# Antibody Fv design against a DUF1828 domain-containing protein

The target was a DUF1828 domain-containing protein from Companilactobacillus.

Target sequence: MSIYNLEKYGLNSFKVSTNAVDEINDGLIFYISKDWSKITDDGYMFNELELMSKKLSVKKRIELCRIFSHFYFCDFDEKTEEIYKKLSPELNLDDVVMSMIQTCTAISTIINYERIGKSND

Starting Fv, with each chain numbered sequentially: VH: QVQLLESGGKLVKPGGSLRLSCAASGFTFSDSEMIWIRQAPGKGLEWISYIPPNGAATIYADSLMGRFTISRDNAKNSLYLQMNSLRTEDTAVYYCAREELVELGPGDGAYVYDHWGQGTLVTVSS VL: DIVMTQSPLSLPVTPGEPASISCRSSQSLLNNDGKIYLEWYLQKPGQSPQLLIYLASNRFSGVPDRFSGSGSGTDFTLKISRVEAEDAGVYYCMQDKQFPLTFGGGTKVEIK

Predicted structure:
Amino acid sequence: MSIYNLEKYGLNSFKVSTNAVDEINDGLIFYISKDWSKITDDGYMFNELELMSKKLSVKKRIELCRIFSHFYFCDFDEKTEEIYKKLSPELNLDDVVMSMIQTCTAISTIINYERIGKSND
Amino acid sequence: QVQLLESGGKLVKPGGSLRLSCAASGFTFSDSEMIWIRQAPGKGLEWISYIPPNGAATIYADSLMGRFTISRDNAKNSLYLQMNSLRTEDTAVYYCAREELVELGPGDGAYVYDHWGQGTLVTVSS
Amino acid sequence: DIVMTQSPLSLPVTPGEPASISCRSSQSLLNNDGKIYLEWYLQKPGQSPQLLIYLASNRFSGVPDRFSGSGSGTDFTLKISRVEAEDAGVYYCMQDKQFPLTFGGGTKVEIK
């Protein structure tokens, strides 16, 4: 049973639909560019941090995305606000998608932990 | 003229390994996505694997259970399928095919599998 | 996975008569770009498959105009207006919307 579904998304990209969910139980979705250079969350998790963790500074949100991306072998682009992973011949798609899921799930955990703390306040 | 020529099919025993090759000519191989498809004797077509032009992020049919590896060498215009832990149910003719853009207008089109090789027969038997 | 179901399994045809082959998909093949990712292939005896129709209804280059494809969503039809001896073989539908790529079981067209 595959943990994701890969389908065409227009002429220029592919959509990766996963069974993994974020902090509000929405399915995680990624995109692969036509040139097969990267897989990206298209800025989704950074936007979730802005919406759900408004008391964190912009610099702290950037730091969280960068740290957790690198920890799970992904990257974070500050200009595009994307969590992404470069594709290479050494990697199969399953491993790449798993790295993206791990990164986004870790960030979702931080968001949820903050929400629990606020509820107890 | 676009040509795809598979080779390497032969009789192997169960548990054995085999590497298939697909030689490409008549087009820019490094720009094309490639697939392997197989057809068991008297049966239909089954997709096996997909490889992008740059070789990144290869995709496999779940039925292969991690036993096969697709690869390409763009400098040699060649596509490969490494098959390990072969089983009798892997007996089939193996085809390679290329994906090509058919344009329907500016910025519009469809990617199709327009050329298939002639196939190479793999027989897995005691 | 998208399951592709073809009918009939075998279709004997008298030369010059029309033929019709059906294909159904377990999920819609209509993509967000408005296109239907359904292809038809012919495998003549002893040959590899050759592309006939793409995007459900477009004839590939060099395919005679007696071949036509139609359908929507989940139900598709390949028609041959006047069957010729060279049309004998096994016809397959295939979806190219999502991975894994999946084929129908095939329809064997035999010339009587």
């Amino acid at each position: 049973m595959s943990i994701y579904n890969l389908e065409k998304y227009g002429l220029n990209s592919f959509k990766v639909s996963t069974n993994a969910v974020d902090e509000i139980n929405d399915g995680l979705i990624f995109y692969i560019s036509k040139d097969w250079s990267k897989i990206t969350d298209d800025g989704y998790m950074f936007n979730e941090l802005e919406l759900m963790s408004k008391k964190l500074s912009v610099k702290k949100r950037i730091e969280l995305c960068r740290i957790f991306s690198h920890f799970y072998f992904c990257d974070f682009d500050e200009k595009t606000e994307e969590i992404y992973k470069k594709l290479s011949p050494e990697l199969n798609l399953d491993d790449v998608v798993m790295s993206m899921i791990q990164t986004c799930t870790a960030i979702s955990t931080i968001i949820n932990y903050e929400r629990i703390g606020k509820s107890n306040d | 003229q676009v040509q795809l020529l598979e080779s390497g099919g032969k009789l192997v025993k169960p548990g054995g390994s085999l590497r298939l090759s697909c030689a490409a000519s008549g087009f820019t191989f490094s720009d094309s996505e490639m697939i392997w498809i197989r057809q068991a004797p008297g049966k239909g077509l089954e997709w096996i694997s997909y490889i992008p032009p740059n070789g990144a992020a290869t995709i496999y049919a779940d039925s292969l259970m991690g036993r096969f590896t697709i690869s390409r060498d763009n400098a040699k215009n060649s596509l490969y399928l490494q098959m390990n832990s072969l089983r009798t149910e892997d007996t089939a003719v193996y085809y390679c095919a290329r994906e090509e853009l058919v344009e329907l207008g500016p910025g519009d089109g469809a990617y199709v599998y327009d050329h298939w090789g002639q196939g190479t027969l793999v027989t897995v038997s005691s | 996975d998208i399951v592709m179901t073809q009918s009939p399994l075998s279709l004997p045809v008298t030369p010059g008569e029309p033929a019709s082959i059906s294909c159904r998909s377990s999920q819609s093949l209509l993509n967000n770009d408005g296109k239907i990712y359904l292809e038809w292939y012919l495998q003549k005896p002893g040959q590899s498959p050759q592309l006939l129709i793409y995007l459900a209804s477009n004839r590939f280059s060099g395919v005679p105009d007696r071949f036509s494809g139609s359908g929507s969503g989940t139900d598709f039809t390949l028609k041959i207006s006047r069957v010729e001896a060279e049309d004998a073989g096994v016809y397959y539908c295939m979806q190219d919307k999502q991975f894994p790529l999946t084929f129908g079981g095939g329809t064997k067209v035999e010339i009587k």

All structures and binding effects described here were computed, and none has been tested by experiment.

## The light-chain CDR1 and heavy-chain CDR2 loops

Round 1 changed light-chain asparagine 31 to lysine, and predicted binding was greatly reduced. Asn31 had hydrogen-bonded to the backbone of target Lys8, whereas the variant could not be placed reliably on the target. A positive charge near Lys8 may have been unfavorable in these surroundings. The starting design remained the baseline.

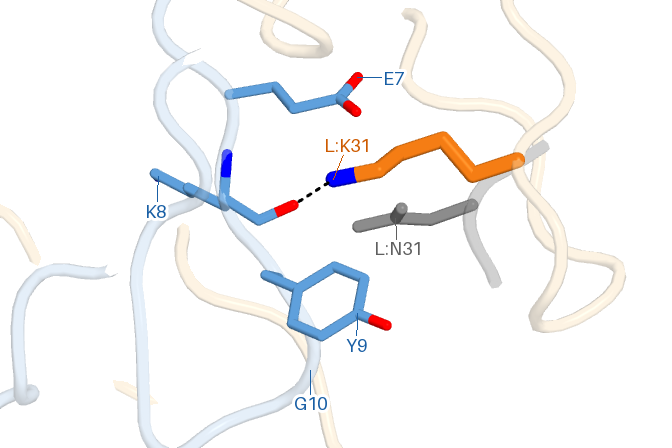
Light-chain asparagine 31 to lysine beside target Glu7, Lys8, Tyr9 and Gly10, with the old side chain gray, the new one orange and target residues blue. Dashes in these pictures mark polar contacts in a single prediction; only those that persist from model to model count as bonds in the text.

Round 2 combined heavy-chain alanine 56 to valine with threonine 58 to proline. The pair was predicted to be neutral and was not kept. Valine added target Trp36 and Pro89 to alanine's contacts with Leu87 and Ser88. Proline, which has no backbone NH, lost the backbone hydrogen bond to target Leu93, so gains and losses may have cancelled.

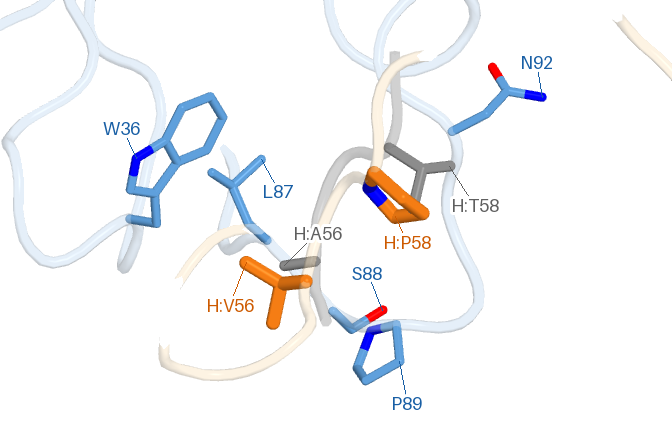
Heavy-chain alanine 56 to valine and threonine 58 to proline, with target Trp36, Leu87, Ser88 and Pro89.

In round 3, heavy-chain alanine 110 to valine and light-chain asparagine 32 to lysine gave much lower predicted affinity. Ala110 had only grazed target Leu11, while Asn32 had rested against target Tyr9 and hydrogen-bonded to the Gly10 backbone. No dependable binding arrangement emerged, leaving the cause unresolved, and both were dropped.

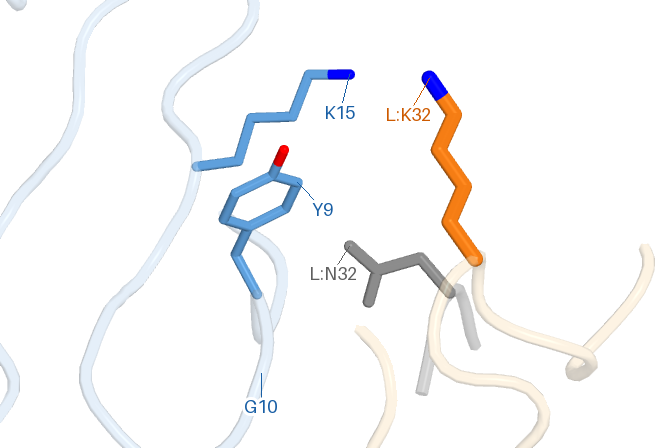
Light-chain asparagine 32 to lysine, with target Tyr9, Gly10 and Lys15.

## The surface around target Lys34 and Trp36

Round 4 changed heavy-chain glutamate 33 to aspartate, which was predicted to be beneficial. Glutamate had only brushed target Trp36, but aspartate formed a salt bridge with target Lys34, suggesting that the shorter side chain placed the same charge better. Heavy-chain Tyr50 also gained a hydrogen bond to Trp36, although heavy-chain Ala57 lost contact with target Leu87 and Leu91. This became the baseline.

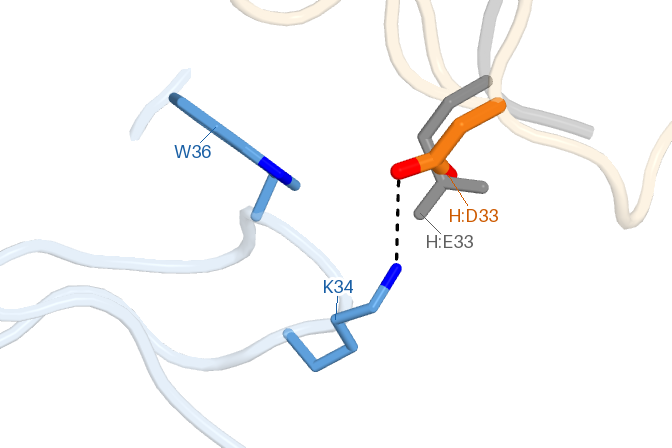
Heavy-chain glutamate 33 to aspartate, with target Lys34 and Trp36.

Round 5 tried heavy-chain alanine 56 to isoleucine and alanine 57 to phenylalanine, and predicted binding was reduced. Ile56 exchanged target Leu87 for Pro89, and Phe57 reached beyond target Trp36 to Leu87, Leu91, Asn92 and Leu93. However, heavy-chain Asn54 lost its hydrogen bond to the Trp36 backbone, and light-chain Gln98 lost its bond to target Asn5. The added bulk may have disturbed the fit, and it was not retained.

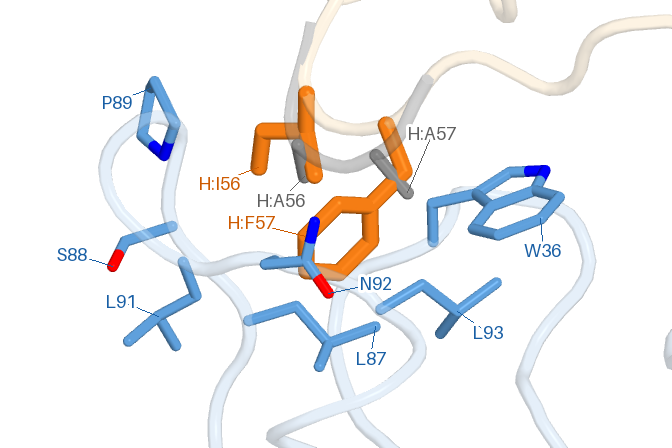
Heavy-chain alanine 56 to isoleucine and alanine 57 to phenylalanine, with target Trp36, Leu87, Pro89 and Leu93.

## The target's N-terminal segment

Round 6 introduced light-chain asparagine 32 to tryptophan, aspartate 33 to tyrosine and glutamine 98 to asparagine. Predicted affinity was lower, so the baseline stood. Trp32 still met target Tyr9 but lost the hydrogen bond to the Gly10 backbone, which Tyr33 now made. The shorter Asn98 kept the bond to target Asn5 but no longer reached Glu7. No single replacement could be blamed.

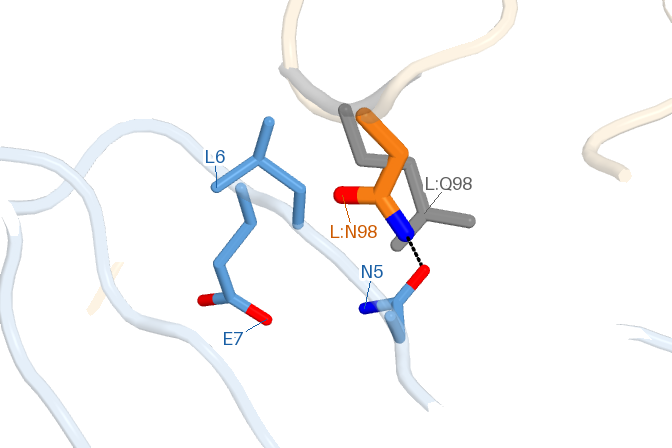
Light-chain glutamine 98 to asparagine, with target Asn5, Leu6 and Glu7.

For round 7, heavy-chain isoleucine 59 to arginine with light-chain phenylalanine 99 to methionine was predicted to be strongly deleterious. Ile59 had lightly contacted target Leu6, Trp36 and Leu93, whereas arginine hydrogen-bonded to target Tyr4. Met99 preserved the backbone bond and side-chain contact with Leu6. The contacts did not explain the loss, though a charge may be poorly suited to this hydrophobic patch. Neither was kept.

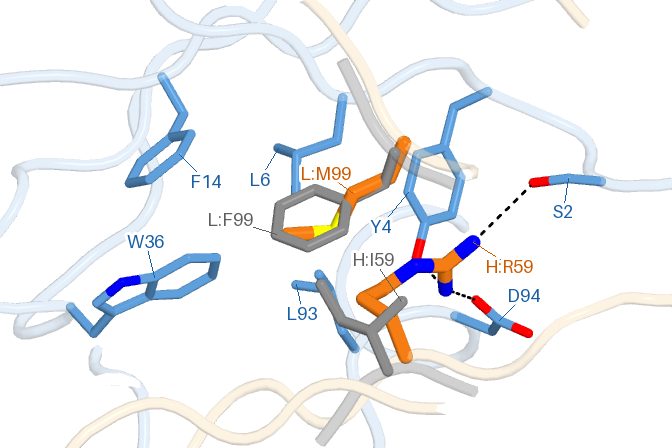
Heavy-chain isoleucine 59 to arginine and light-chain phenylalanine 99 to methionine, with target Tyr4, Leu6, Trp36 and Leu93.

## The pockets for target Lys8 and Lys34

Round 8 paired heavy-chain aspartate 33 to phenylalanine with light-chain tyrosine 37 to aspartate, and predicted binding was improved. Phe33 gave up the salt bridge and lay against target Lys34 and Trp36, while heavy-chain Tyr50 switched its hydrogen bond from Trp36 to Lys34. Asp37 made much less contact with target Lys8 than tyrosine had, but its negative charge may have suited that lysine. Both entered the baseline, their separate contributions unknown.

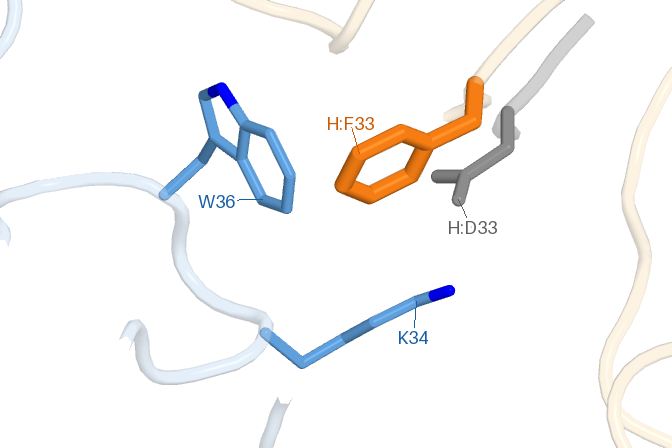
Heavy-chain aspartate 33 to phenylalanine, with target Lys34 and Trp36.

Round 9 brought together heavy-chain glycine 55 to valine, heavy-chain leucine 101 to phenylalanine and light-chain aspartate 96 to glutamine. The set was predicted to be deleterious and was discarded. Position 55 stayed marginal to target Pro89, and Phe101 made fuller contact with target Leu11. Gln96 reduced the salt bridge with target Lys8 to a hydrogen bond, and heavy-chain backbone bonds to target Leu91 and Leu93 disappeared. Either loss could have contributed.

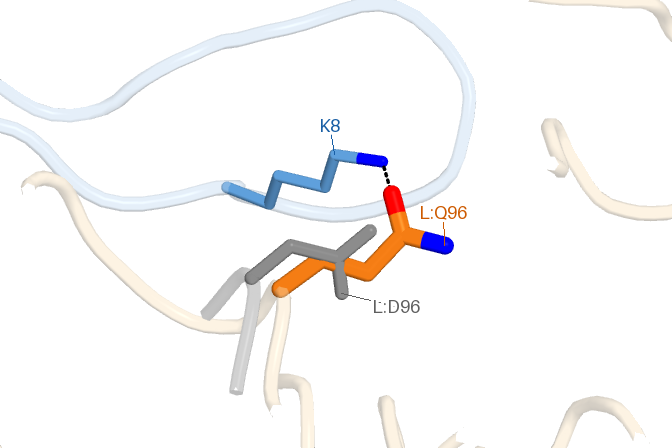
Light-chain aspartate 96 to glutamine, with target Lys8.

In round 10, heavy-chain phenylalanine 33 to leucine and light-chain phenylalanine 99 to tyrosine lowered predicted affinity. Tyr99 retained the contacts with target Leu6 and Phe14. Leu33 lost target Lys34 and scarcely reached Trp36, perhaps because it offered neither a ring's broad face nor a complementary charge. Heavy-chain Tyr50 also lost its bond to Lys34. The baseline stayed in place.

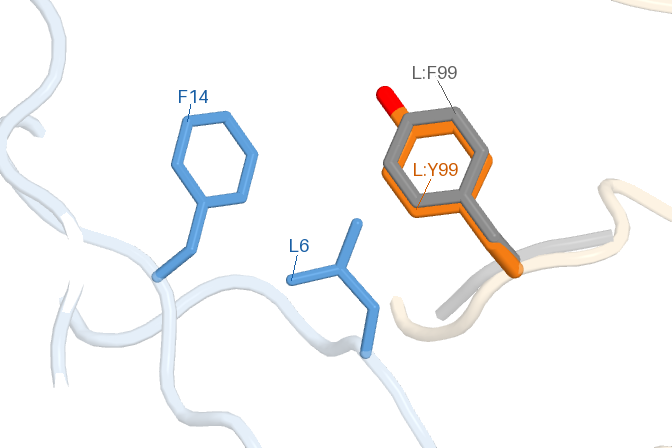
Light-chain phenylalanine 99 to tyrosine, with target Leu6 and Phe14.

Round 11 tested light-chain leucine 101 to phenylalanine, leaving predicted binding essentially unchanged. Leucine had made no consistent target contact, and the ring only skimmed target Lys8. A new hydrogen bond from heavy-chain Tyr111 to target Asn12 brought no evident benefit, and the replacement was not adopted.

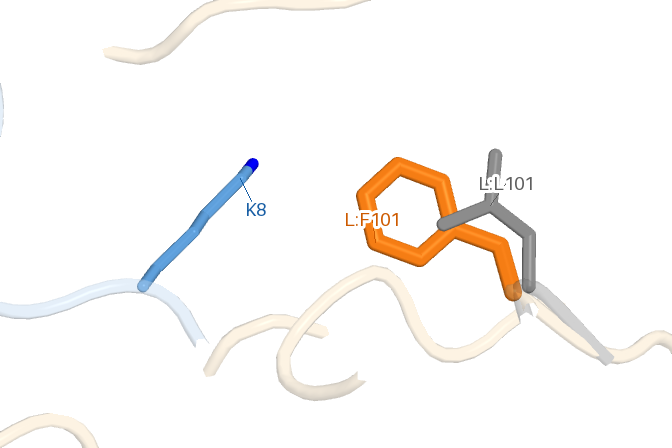
Light-chain leucine 101 to phenylalanine, with target Lys8.

Round 12 combined heavy-chain phenylalanine 33 to aspartate, heavy-chain threonine 58 to lysine and light-chain asparagine 31 to lysine. Predicted affinity was higher, and all three joined the baseline. Asp33 restored the salt bridge with target Lys34, and heavy-chain Tyr50 returned to target Trp36. Lys58 lost the backbone bond to target Leu93 and had no stable contact. Lys31 lay against target Lys8, replacing asparagine's bond to the target backbone, by then at Gly10.

The same light-chain lysine had sharply reduced predicted binding in round 1. Light-chain Asp37, acquired since, may have offset its charge, but no variant isolated that effect.

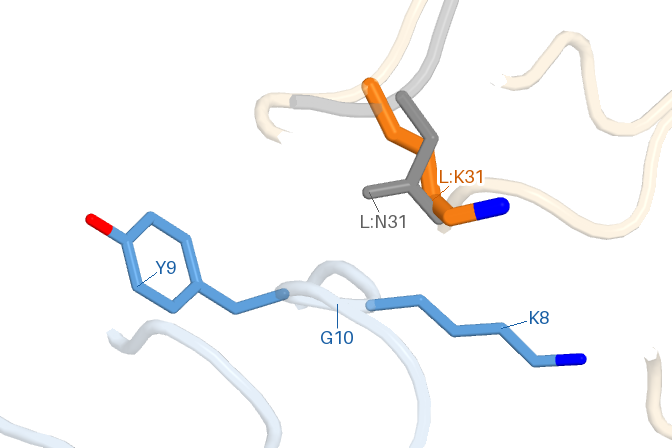
Light-chain asparagine 31 to lysine, with target Lys8, Tyr9 and Gly10.

## The target's Gly10 and Leu11 loop and neighboring contacts

Round 13 made the replacements heavy-chain alanine 56 to glycine, light-chain asparagine 32 to aspartate and light-chain glycine 34 to threonine. They were predicted to be strongly deleterious and were dropped. Without alanine's methyl group, contact with target Leu87 and Ser88 became faint. Asp32 kept its contacts with target Tyr9 and Gly10, but light-chain Asp33 lost Gly10. Position 34 had no consistent contact before or after, though removing glycine could have strained the loop.

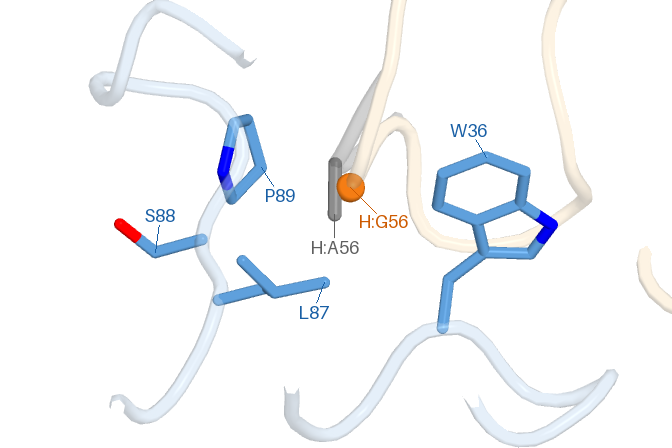
Heavy-chain alanine 56 to glycine, with target Trp36, Leu87, Ser88 and Pro89.

Round 14 changed only light-chain aspartate 37 to tryptophan, and predicted binding was greatly reduced. Aspartate's slight contact with target Lys8 vanished, and tryptophan found no steady partner. Light-chain Lys31 shifted to bond with the Lys8 backbone, while light-chain Asn32 and Asp33 lost their hold on target Gly10. A small acidic residue seemed to support this loop, through size, charge or both, and Asp37 stayed.

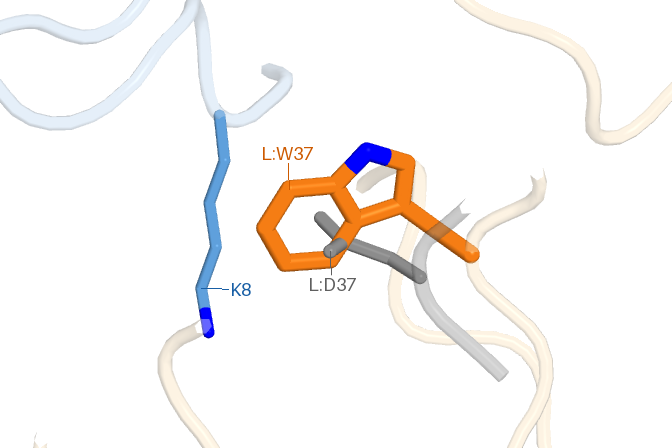
Light-chain aspartate 37 to tryptophan, with target Lys8.

With heavy-chain aspartate 33 to phenylalanine and light-chain aspartate 33 to tyrosine, round 15 had much lower predicted affinity. Phe33 traded the salt bridge for nonpolar contact with target Phe14, Lys34 and Trp36, and heavy-chain Tyr50 lost Trp36. Tyr33 lost target Gly10. Since Phe33 had been accommodated in round 8, the tyrosine or the altered surroundings may have been responsible. Both aspartates were retained.

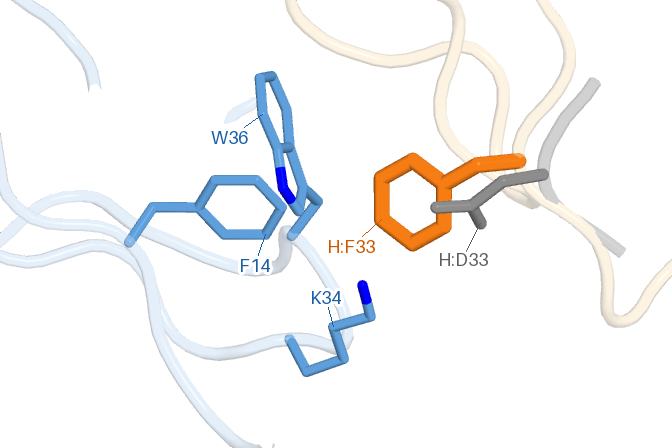
Heavy-chain aspartate 33 to phenylalanine, with target Phe14, Lys34 and Trp36.

Round 16 paired heavy-chain glycine 109 to asparagine with tyrosine 111 to leucine, both in CDR3, and was predicted to be strongly deleterious. Position 109 remained on the fringe of target Leu11. Tyr111 had spanned target Leu11 and Lys34, whereas leucine reached only Leu11. Losing that span, or glycine's flexibility, may explain the result, and the baseline held.

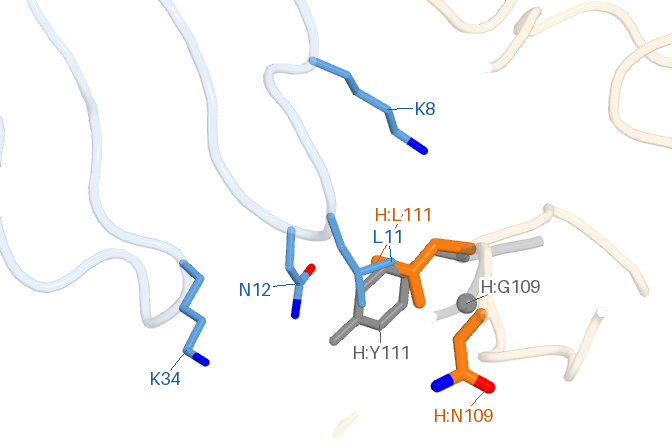
Heavy-chain glycine 109 to asparagine and tyrosine 111 to leucine, with target Lys8, Leu11, Asn12 and Lys34.

In round 17, heavy-chain leucine 101 to histidine, heavy-chain glycine 109 to tyrosine and light-chain aspartate 33 to valine sharply reduced predicted binding. Val33 still met target Gly10, but the Fv shifted, and heavy-chain positions 101, 109 and 111 all lost target Leu11. The more polar histidine and bulkier tyrosine may have disrupted this hydrophobic contact. None was carried forward.

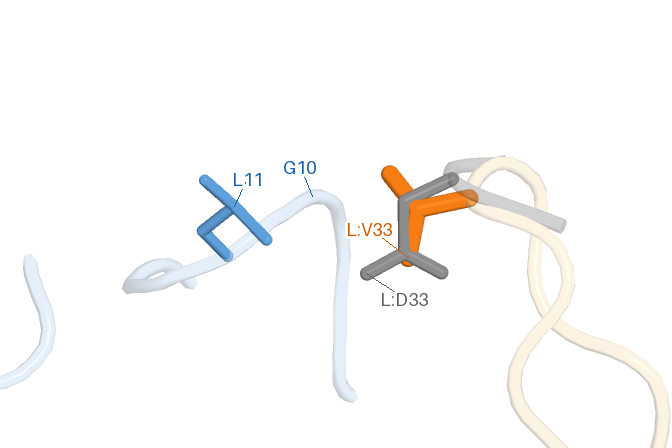
Light-chain aspartate 33 to valine, with target Gly10 and Leu11.

## The complete interface

The round 12 design was the best overall, with a confidently modeled interface and much higher predicted affinity than the start. It carried heavy-chain glutamate 33 to aspartate and threonine 58 to lysine, plus light-chain asparagine 31 to lysine and tyrosine 37 to aspartate.

Final sequence: VH: QVQLLESGGKLVKPGGSLRLSCAASGFTFSDSDMIWIRQAPGKGLEWISYIPPNGAAKIYADSLMGRFTISRDNAKNSLYLQMNSLRTEDTAVYYCAREELVELGPGDGAYVYDHWGQGTLVTVSS VL: DIVMTQSPLSLPVTPGEPASISCRSSQSLLKNDGKIDLEWYLQKPGQSPQLLIYLASNRFSGVPDRFSGSGSGTDFTLKISRVEAEDAGVYYCMQDKQFPLTFGGGTKVEIK

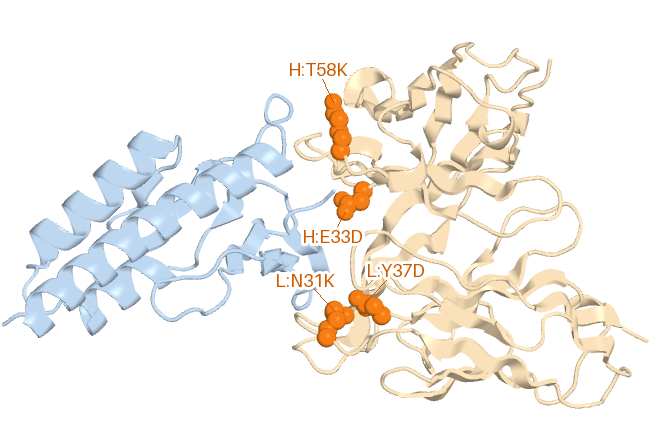
The final complex, with the target pale blue, the binder pale orange and side chains that differ from the start as orange spheres.

The predictions favored acidic partners for target Lys8 and Lys34. Heavy-chain Asp33 paired with Lys34, light-chain Asp96 with Lys8, and heavy-chain Glu99 with both. Single replacements supported aspartate over glutamate at heavy-chain 33 and over tryptophan at light-chain 37. Light-chain Lys31 appeared acceptable only in the later surroundings.

The favored model surrounded target Trp36 with heavy-chain Tyr50, Pro52, Ala57 and Ile59, with Asn54 bonding to its backbone and a small Ala56 against target Leu87 and Ser88. Target Leu11 was met by hydrophobic heavy-chain Leu101 and aromatic Tyr111. Light-chain Lys97 and Phe99 made backbone bonds to target Lys8 and Leu6, while light-chain Asn32 and Asp33 held Gly10.

The predictions argued against combined bulk at heavy-chain 56 and 57, arginine at heavy-chain 59, large rings at light-chain 32 and 33, and replacing loop glycines, although these warnings all came from combined replacements. Overall they favored well-placed charges and preserved loop shape over simply adding contact surface.